# Side-chain recognition between a nanobody and a Treponema anti-sigma factor

The target is the anti-sigma regulatory factor (Ser/Thr protein kinase) from Treponema.

Target sequence: MPVKIFEAADENLEAVNDFIHEQIKPFSCHSQTLFQIDLAVEEIFVNISHYAYSPDKGTVQIDCSVEKTSDAPAKLTVSFTDSGKAFNPLEKPDPDITASVEEREIGGLGIFLTKKYMDTVSYVRKNNRNVLTITKTIS

Starting nanobody, numbered sequentially along the chain: QLQLVESGGGLVQAGGSLRLSCTASGSISSMGWFRQGPGKEREFVAYIFSITNSLYYADSVKGRFTISRDNAKNTLYLQMNSLKSEDTAVYYCAAKGIGRNSRLIVWGKGTRVTVSS

Predicted starting complex, target first:
């Protein structure tokens, strides 16, 4: 399983995307699916970069693989592991996206879209580390 | 409070062009366009990721639509060319804030685009 460690800083997001895209590249991936993956990755990585270690600095380990079986579409799995403060981003209430167009839900909408676009999003706190895992069927 | 104001919607003939604008009242990072056609769910059209400067387009609009932004004016544009009846929808601007508001996505009220055949 491909693994890479990045300094948790916004300037490394392009390198993070490059690493993940390298794993997707052998498979045909629709533009909408790639957009949805990159949206989720940005939300997760930027959140770690801004809050996991603040005011200190730290790293994030990214595990990324694509699994393909003969009878199923290819499935991307990406895990983000940090040693920062315990924080489960999935605990925030989903914004009320059914509210009027004038009253947009403030806060958490990026993670709401991540949960909407990914097949699964899960969080575990283990051995003083946060592990956030996303999966997505790529086609 | 961050607010988005769309403009430029209207009635246009198939094959025609239209330019949508979305002006933000505060600091923004990533932003894009979504649309909702009759009886459909809101769908992605085009998006700019501010950190990477990556541009993304839905397959249905590639080659016909161009997203751009003017940072000095806090304005996002969508140039829509070669319009089809299938492009008929309410178009919504969405943007993410900066700093403590980076987890916030704000939507505009939408601007209607009707493409007559």
């Amino acid at each position: 399983m491909p693994v890479k460690i990045f300094e948790a800083a916004d300037e490394n997001l392009e390198a993070v995307n490059d690493f993940i895209h390298e794993q997707i590249k052998p498979f045909s991936c629709h533009s909408q699916t790639l957009f949805q993956i990159d949206l989720a990755v940005e939300e997760i990585f930027v959140n770690i970069s801004h809050y996991a270690y603040s005011p200190d600095k730290g790293t994030v380990q990214i595990d990324c693989s694509v699994e393909k079986t003969s009878d199923a579409p290819a499935k991307l799995t990406v895990s983000f592991t940090d040693s920062g403060k315990a924080f489960n981003p999935l605990e925030k209430p989903d914004p009320d996206i059914t509210a009027s167009v004038e009253e947009r839900e403030i806060g958490g909408l990026g993670i709401f879209l991540t949960k909407k676009y990914m097949d699964t999003v899960s969080y575990v706190r283990k051995n003083n580390r946060n592990v956030l895992t996303i999966t997505k069927t790529i086609s | 409070q961050l607010q988005l104001v769309e403009s430029g919607g209207g009635l246009v003939q198939a094959g025609g062009s239209l330019r949508l604008s979305c002006t933000a009242s505060g600091s923004i990072s990533s932003m894009g366009w979504f649309r909702q056609g009759p009886g459909k769910e809101r769908e992605f059209v085009a998006y700019i990721f501010s950190i990477t400067n990556s541009l993304y387009y839905a397959d249905s609009v590639k080659g016909r639509f161009t997203i751009s932004r003017d940072n000095a004016k806090n304005t996002l544009y969508l140039q829509m060319n070669s319009l089809k009846s299938e492009d008929t929808a309410v178009y919504y601007c969405a943007a993410k804030g900066i700093g403590r508001n980076s987890r916030l996505i704000v939507w505009g009220k939408g601007t209607r685009v009707t493409v007559s055949s």

All structures and binding outcomes described here are computed rather than measured.

## Trial 1: R103Y/L104K

In the starting design, the first baseline, binder R103 forms a salt bridge with target E43, and binder L104 rests against target I106. The model suggests that R103Y/L104K leaves affinity lower than before.

Y103 only grazes target E43 and N47, K104 skims target I106 and G107, and binder Y56 stops packing against target D38. Losing the charge pair may matter, but the two swaps cannot be judged separately. Neither is kept.

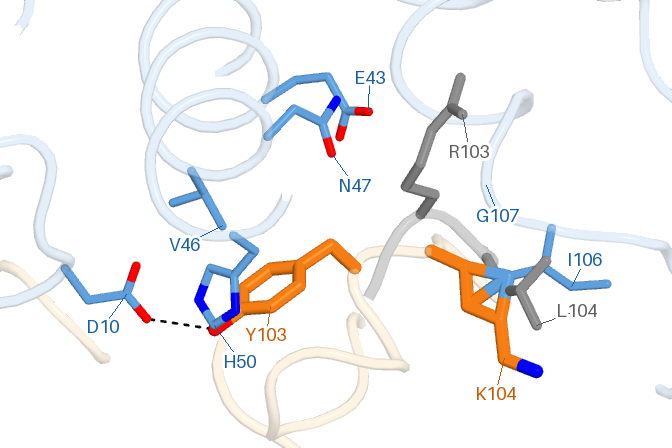
R103Y/L104K near target E43, N47, I106 and G107, with old side chains gray, new ones orange and target residues blue. Only one of the repeated predictions is pictured each time, with dashes for its possible hydrogen bonds; some don't hold up in repeat predictions, and the text doesn't count them.

## Trial 2: Y56F/L104V

Binder Y56 lies against target L34, F35 and D38 and hydrogen-bonds to D38, while binder L104 touches target I106. With Y56F/L104V, predicted affinity worsens.

In a shifted pose, F56 retains only target F35, and V104 meets target E103. Phenylalanine lacks the hydroxyl that bonds to the aspartate, a plausible cost, though the second swap may contribute. The baseline stands.

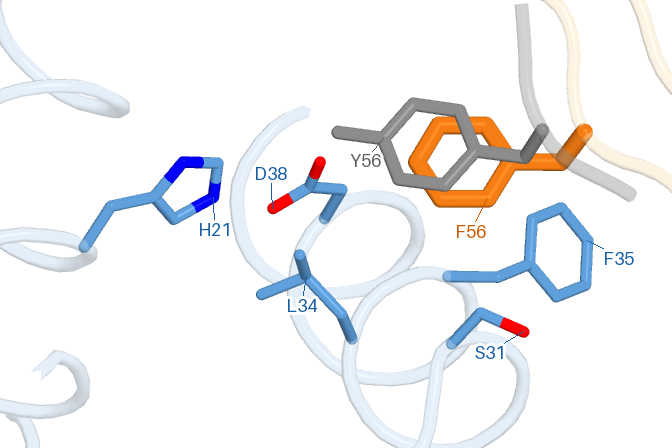
Y56F beside target L34, F35 and D38.

## Trial 3: F49Y

Binder F49 sits among target F35, D38, L39 and E42. Upon F49Y, the complex is predicted to form far less readily.

No reliable pose emerges, so new contacts cannot be assigned. The site may lack room for an added hydroxyl, or bury it without a suitable partner. F49 stays.

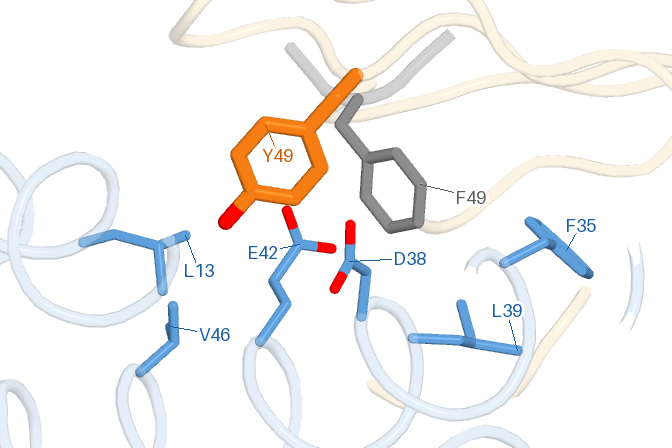
F49Y laid onto the earlier pose, among target F35, D38, L39 and E42.

## Trial 4: T52Y/Y56L

Binder T52 contacts target L13 and E14, and binder Y56 spans target L34, F35 and D38. Under T52Y/Y56L, computed affinity goes down sharply.

The model cannot place this variant with confidence. Crowding at position 52 and loss of the ring and hydroxyl at 56 are both possible causes. The pair is dropped.

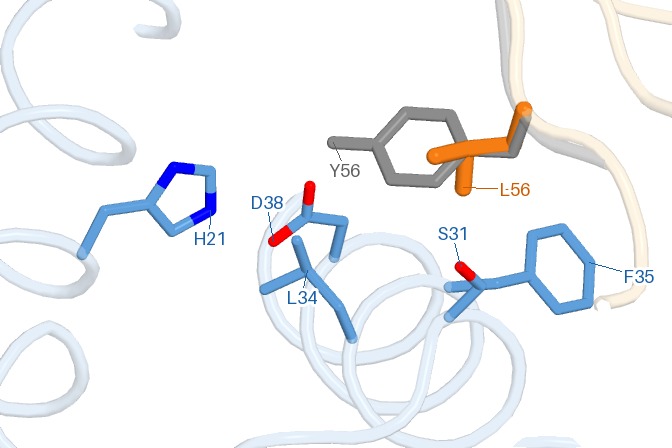
Y56L laid onto the earlier pose, near target L34, F35 and D38.

## Trial 5: I51L

Binder I51 leans on the target's helical residues D10 and L13. The model suggests that I51L leaves affinity higher than before.

Leucine touches the same residues, so the contacts do not explain the gain. Moving the branch away from the backbone may let an equally large nonpolar group fit more comfortably. I51L enters the baseline.

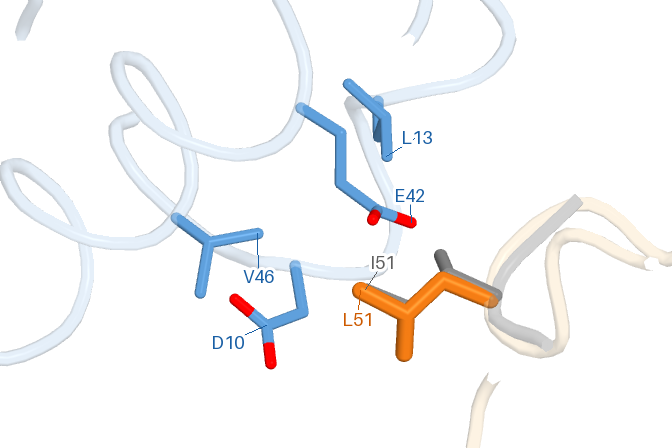
I51L beside target D10 and L13.

## Trial 6: Y56I

Binder Y56 covers target L34 and F35 and offers its hydroxyl to target D38. With Y56I, predicted affinity worsens greatly.

Isoleucine reaches only F35. Elsewhere, binder R100 loses a backbone hydrogen bond with target Y51, and binder R103 loses its salt bridge to target E43. A short aliphatic group probably cannot replace either the ring's breadth or its polar tip. Y56 is retained.

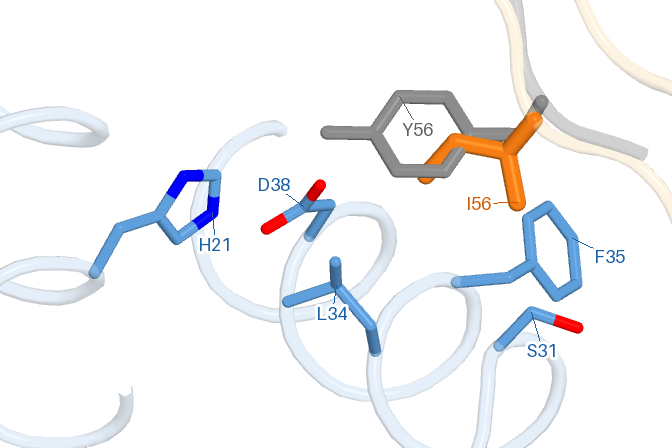
Y56I facing target L34, F35 and D38.

## Trial 7: L51T/R100K

Binder L51 touches target D10 and L13, and binder R100 makes a backbone hydrogen bond with target Y51. Upon L51T/R100K, the modelled complex forms much less readily.

T51 keeps target L13 and hydrogen-bonds to target E42, but leaves D10. K100 merely brushes target Y51, and binder R103 trades target E43 for N47 and F87. The new hydrogen bonds apparently do not repay the lost interactions, although neither swap is isolated. Both are set aside.

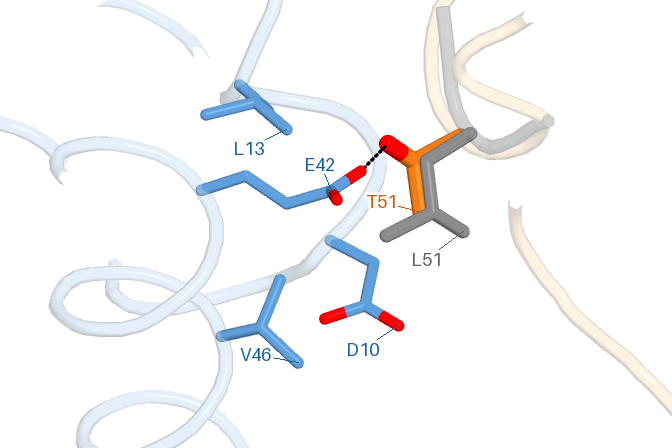
L51T among target D10, L13, E42 and V46.

## Trial 8: S29Y

Binder S29 has no consistent contact with the target. Under S29Y, predicted affinity goes up.

The tyrosine reaches target E42 and V46, a helical turn apart. The pose moves, and binder D59 loses its hydrogen bond to target S31, while binder R103 loses its salt bridge to target E43. Covering the valine and the glutamate's carbon chain with a ring seems to outweigh these losses. S29Y joins I51L in the baseline.

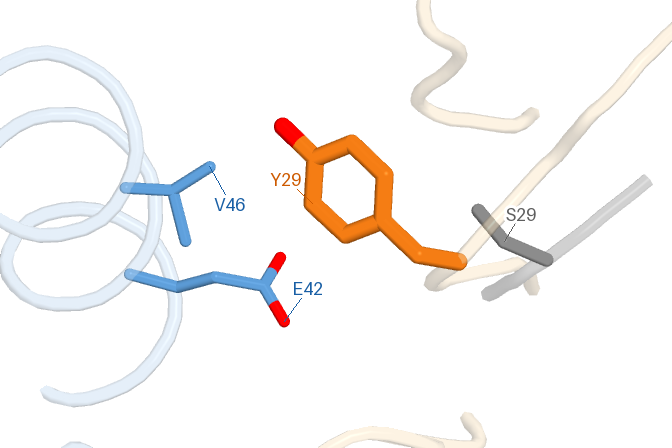
S29Y beside target E42 and V46.

## Trial 9: S102G/L104Q

Binder S102 lightly touches target N47 and Y51, and binder L104 now lies against target I106 and G107. The model suggests that S102G/L104Q raises affinity.

G102 only grazes target Y51, and Q104 has no steady partner, but the pose adjusts and binder R103 gains a backbone hydrogen bond with target Y51. Glycine's flexibility might let the loop settle there, though either swap could be responsible. Both are carried forward.

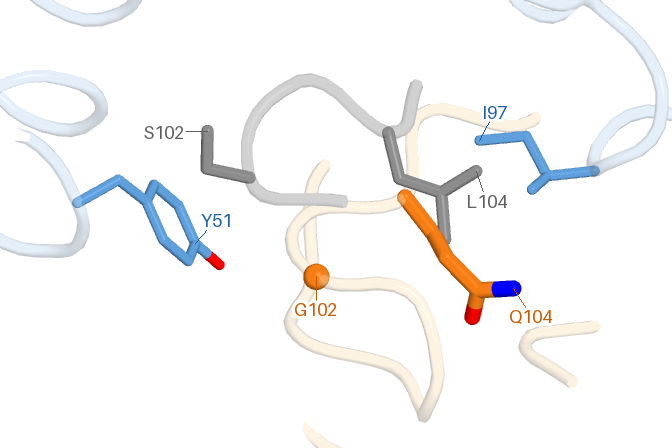
S102G/L104Q near target Y51 and I97, with the old binder laid onto the new pose.

## Trial 10: Y29N/G102V

Binder Y29 covers target E42 and V46, while binder G102 skims target Y51. With Y29N/G102V, computed affinity worsens markedly.

N29 makes no lasting contact, and V102 scarcely reaches target V46 and H50. In the altered pose, binder R103 loses its backbone bond with target Y51. Lost ring packing and a stiffer loop could each contribute. The baseline is unchanged.

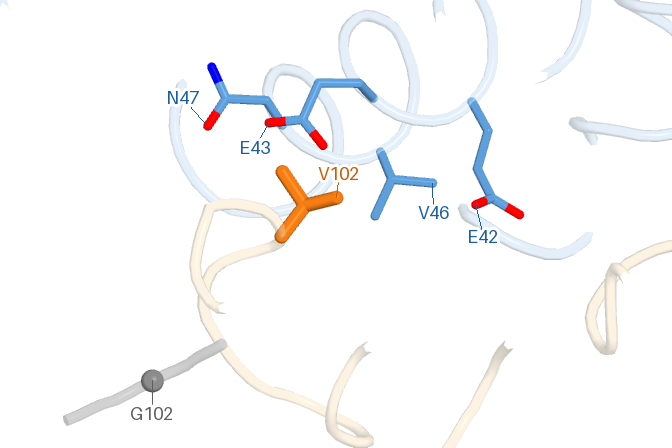
G102V near target E42, E43, V46 and N47, with the old binder laid onto the new pose.

## Trial 11: Y47M/T52Y

Binder Y47 rests on target F35 and L39, and binder T52 on target L13 and E14. Upon Y47M/T52Y, the complex is expected to form far less readily.

There is no dependable pose to inspect. Trial 4 shares both T52Y and this result, which suggests limited room at position 52, but each time an interface tyrosine is also removed. Neither swap is kept.

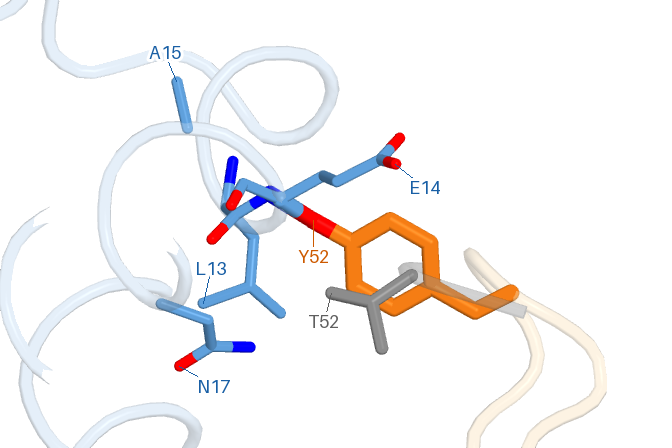
T52Y beside target L13, E14 and N17.

## Trial 12: Y56N

Binder Y56 combines packing against target L34, F35 and D38 with a hydrogen bond to D38. Under Y56N, predicted affinity goes down steeply.

Asparagine makes only glancing contact with those residues. The binder repositions, its D59 and K62 gaining hydrogen bonds to target S31. The amide can donate a hydrogen bond, but is probably too short to stand in for tyrosine. The swap is dropped.

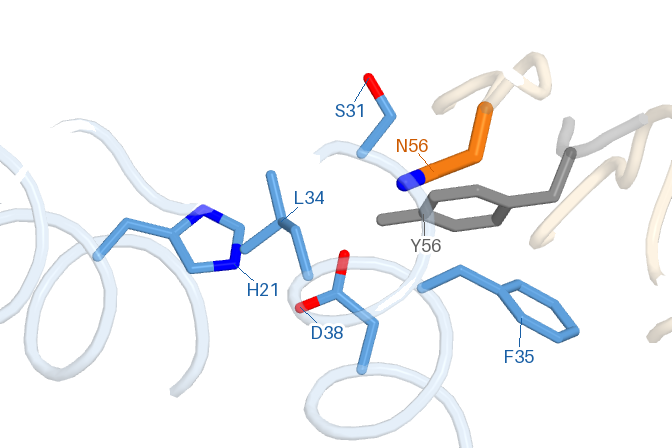
Y56N near target S31, L34, F35 and D38.

## Trial 13: Y47M/F49M

Binder Y47 and F49 share target F35 and L39, and F49 also meets target D38 and E42. The model suggests that Y47M/F49M leaves affinity far lower than before.

The variant's placement is uncertain. Flexible methionines may be poor substitutes for flat, rigid rings on this helix, although the cost of each is unknown. Both aromatics stay.

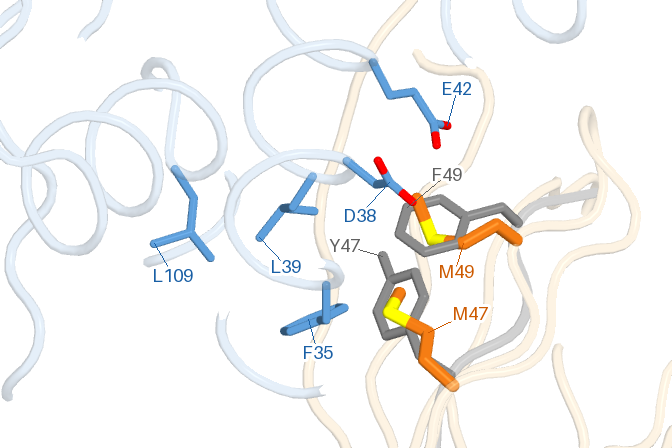
Y47M/F49M near target F35, D38, L39 and E42.

## Trial 14: F49N

Binder F49 nestles against target F35, D38, L39 and E42. With F49N, modelled affinity worsens greatly.

The pose changes, N49 and binder Y47 hydrogen-bond to target E42, and binder E41 forms a salt bridge with target K116. The phenyl packing is gone, and binder Y56 leaves target L34. Polar contacts, which compete with water, appear to be poor compensation for nonpolar burial here. The baseline holds.

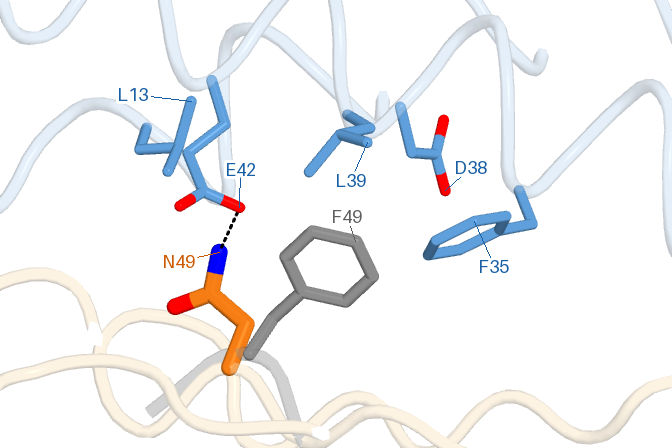
F49N among target F35, D38, L39 and E42.

## Trial 15: Y29N/Y47V

Binder Y29 contacts target E42 and V46, and binder Y47 contacts target F35 and L39. Upon Y29N/Y47V, the complex is predicted to form much less readily.

No trustworthy arrangement is found. Shrinking both rings plausibly removes support at separate points along the target helix, but their shares cannot be separated. Both tyrosines remain.

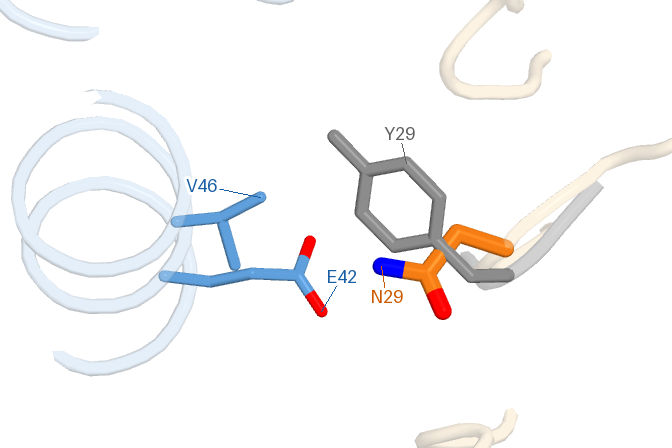
Y29N laid onto the earlier pose, beside target E42 and V46.

## Trial 16: Y56T

Binder Y56 extends across target L34 and F35 to bond with target D38. Under Y56T, computed affinity falls substantially.

Threonine keeps only F35, while binder D59 gains a hydrogen bond to target S31. A hydroxyl so near the backbone presumably cannot reach the aspartate. The swap is not adopted.

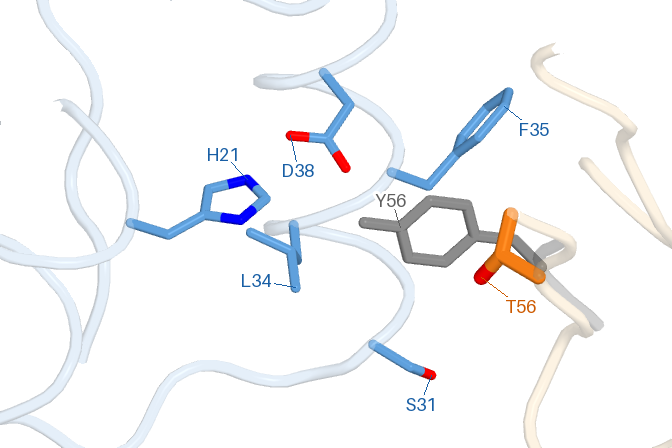
Y56T facing target S31, L34, F35 and D38.

## Trial 17: Y56W

The ring of binder Y56 meets target L34, F35 and D38, with its hydroxyl bonded to D38. The model suggests that Y56W leaves affinity much lower.

Tryptophan lies against target S31, L34 and F35 but loses D38. As the pose moves, the backbone bond with target Y51 passes from binder R103 to G99. Aromatic surface alone seems insufficient without tyrosine's hydrogen-bond geometry. Y56 stays.

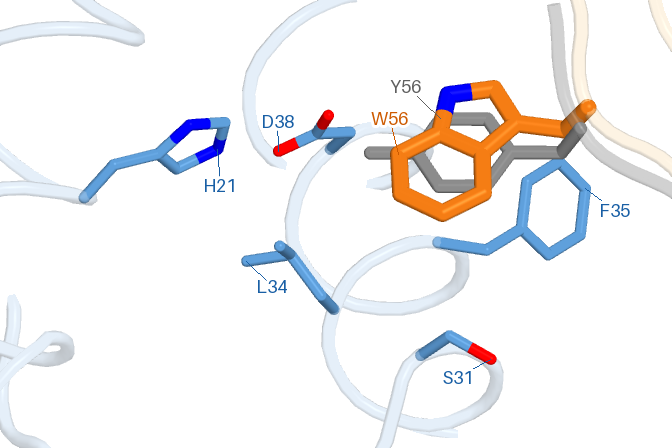
Y56W beside target S31, L34, F35 and D38.

## Trial 18: L51K

Binder L51 sits against target D10 and L13. With L51K, predicted affinity worsens sharply.

Lysine touches the same residues in a shifted pose, and binder E41 gains a salt bridge to target K116, so the contacts do not account for the loss. Lysine forms no salt bridge with D10, and partly burying its unpaired charge may be costly. Leucine is retained.

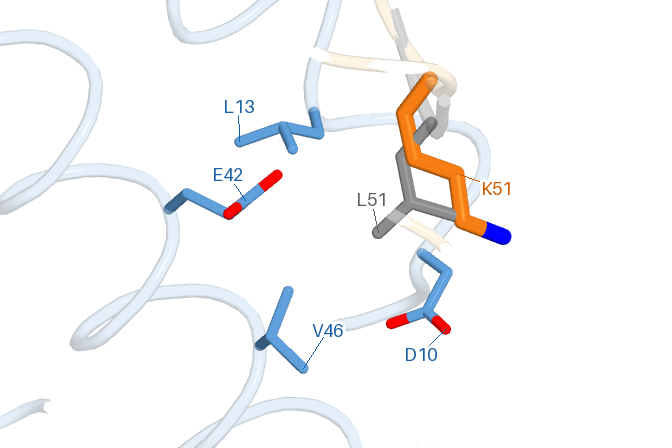
L51K near target D10, L13, E42 and V46.

## What the target favors

The best design in the series is that of trial 9, carrying S29Y/I51L/S102G/L104Q. Its predicted binding is far better than the starting design's, and its interface is modelled with confidence.

Final sequence: QLQLVESGGGLVQAGGSLRLSCTASGSIYSMGWFRQGPGKEREFVAYIFSLTNSLYYADSVKGRFTISRDNAKNTLYLQMNSLKSEDTAVYYCAAKGIGRNGRQIVWGKGTRVTVSS

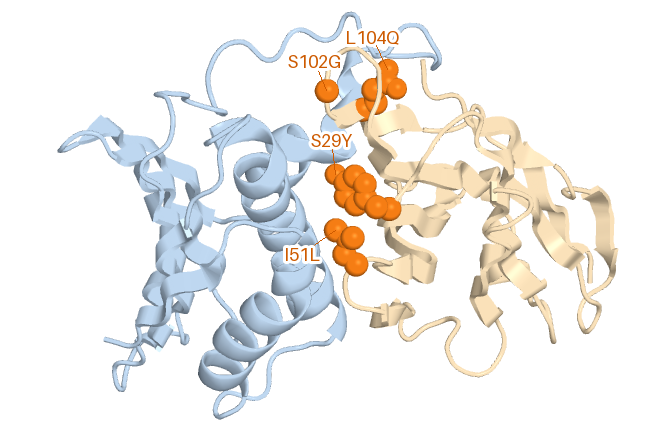
The final complex, with the target pale blue, the binder pale orange and side chains that differ from the start as orange spheres.

The predictions favor aromatic side chains along the target's helical face from L34 to V46. Binder position 49 does best as phenylalanine, against target F35, D38, L39 and E42. Position 56 does best as tyrosine, the only residue tried there that is seen to hydrogen-bond to target D38. Binder Y29 extends the packing to target V46. Binder Y47 covers target F35 and L39, though the evidence for its importance comes only from paired swaps.

Beside target D10 and L13, the predictions prefer leucine at binder position 51 and, less certainly, the small threonine at 52. Binder K96 supplies positive charge to target E42 and E43, binder R103 pairs with E43 in the final model, and binder S30 hydrogen-bonds to E42, but none is tested alone. Binder G102 and Q104 are favored together despite making little direct contact.

The changes to avoid, on these predictions, are polar groups at binder position 49, lysine at 51, and replacement of the interface rings with smaller or more flexible side chains. Extra hydrogen bonds or salt bridges elsewhere do not make up for the loss of that packing in these models.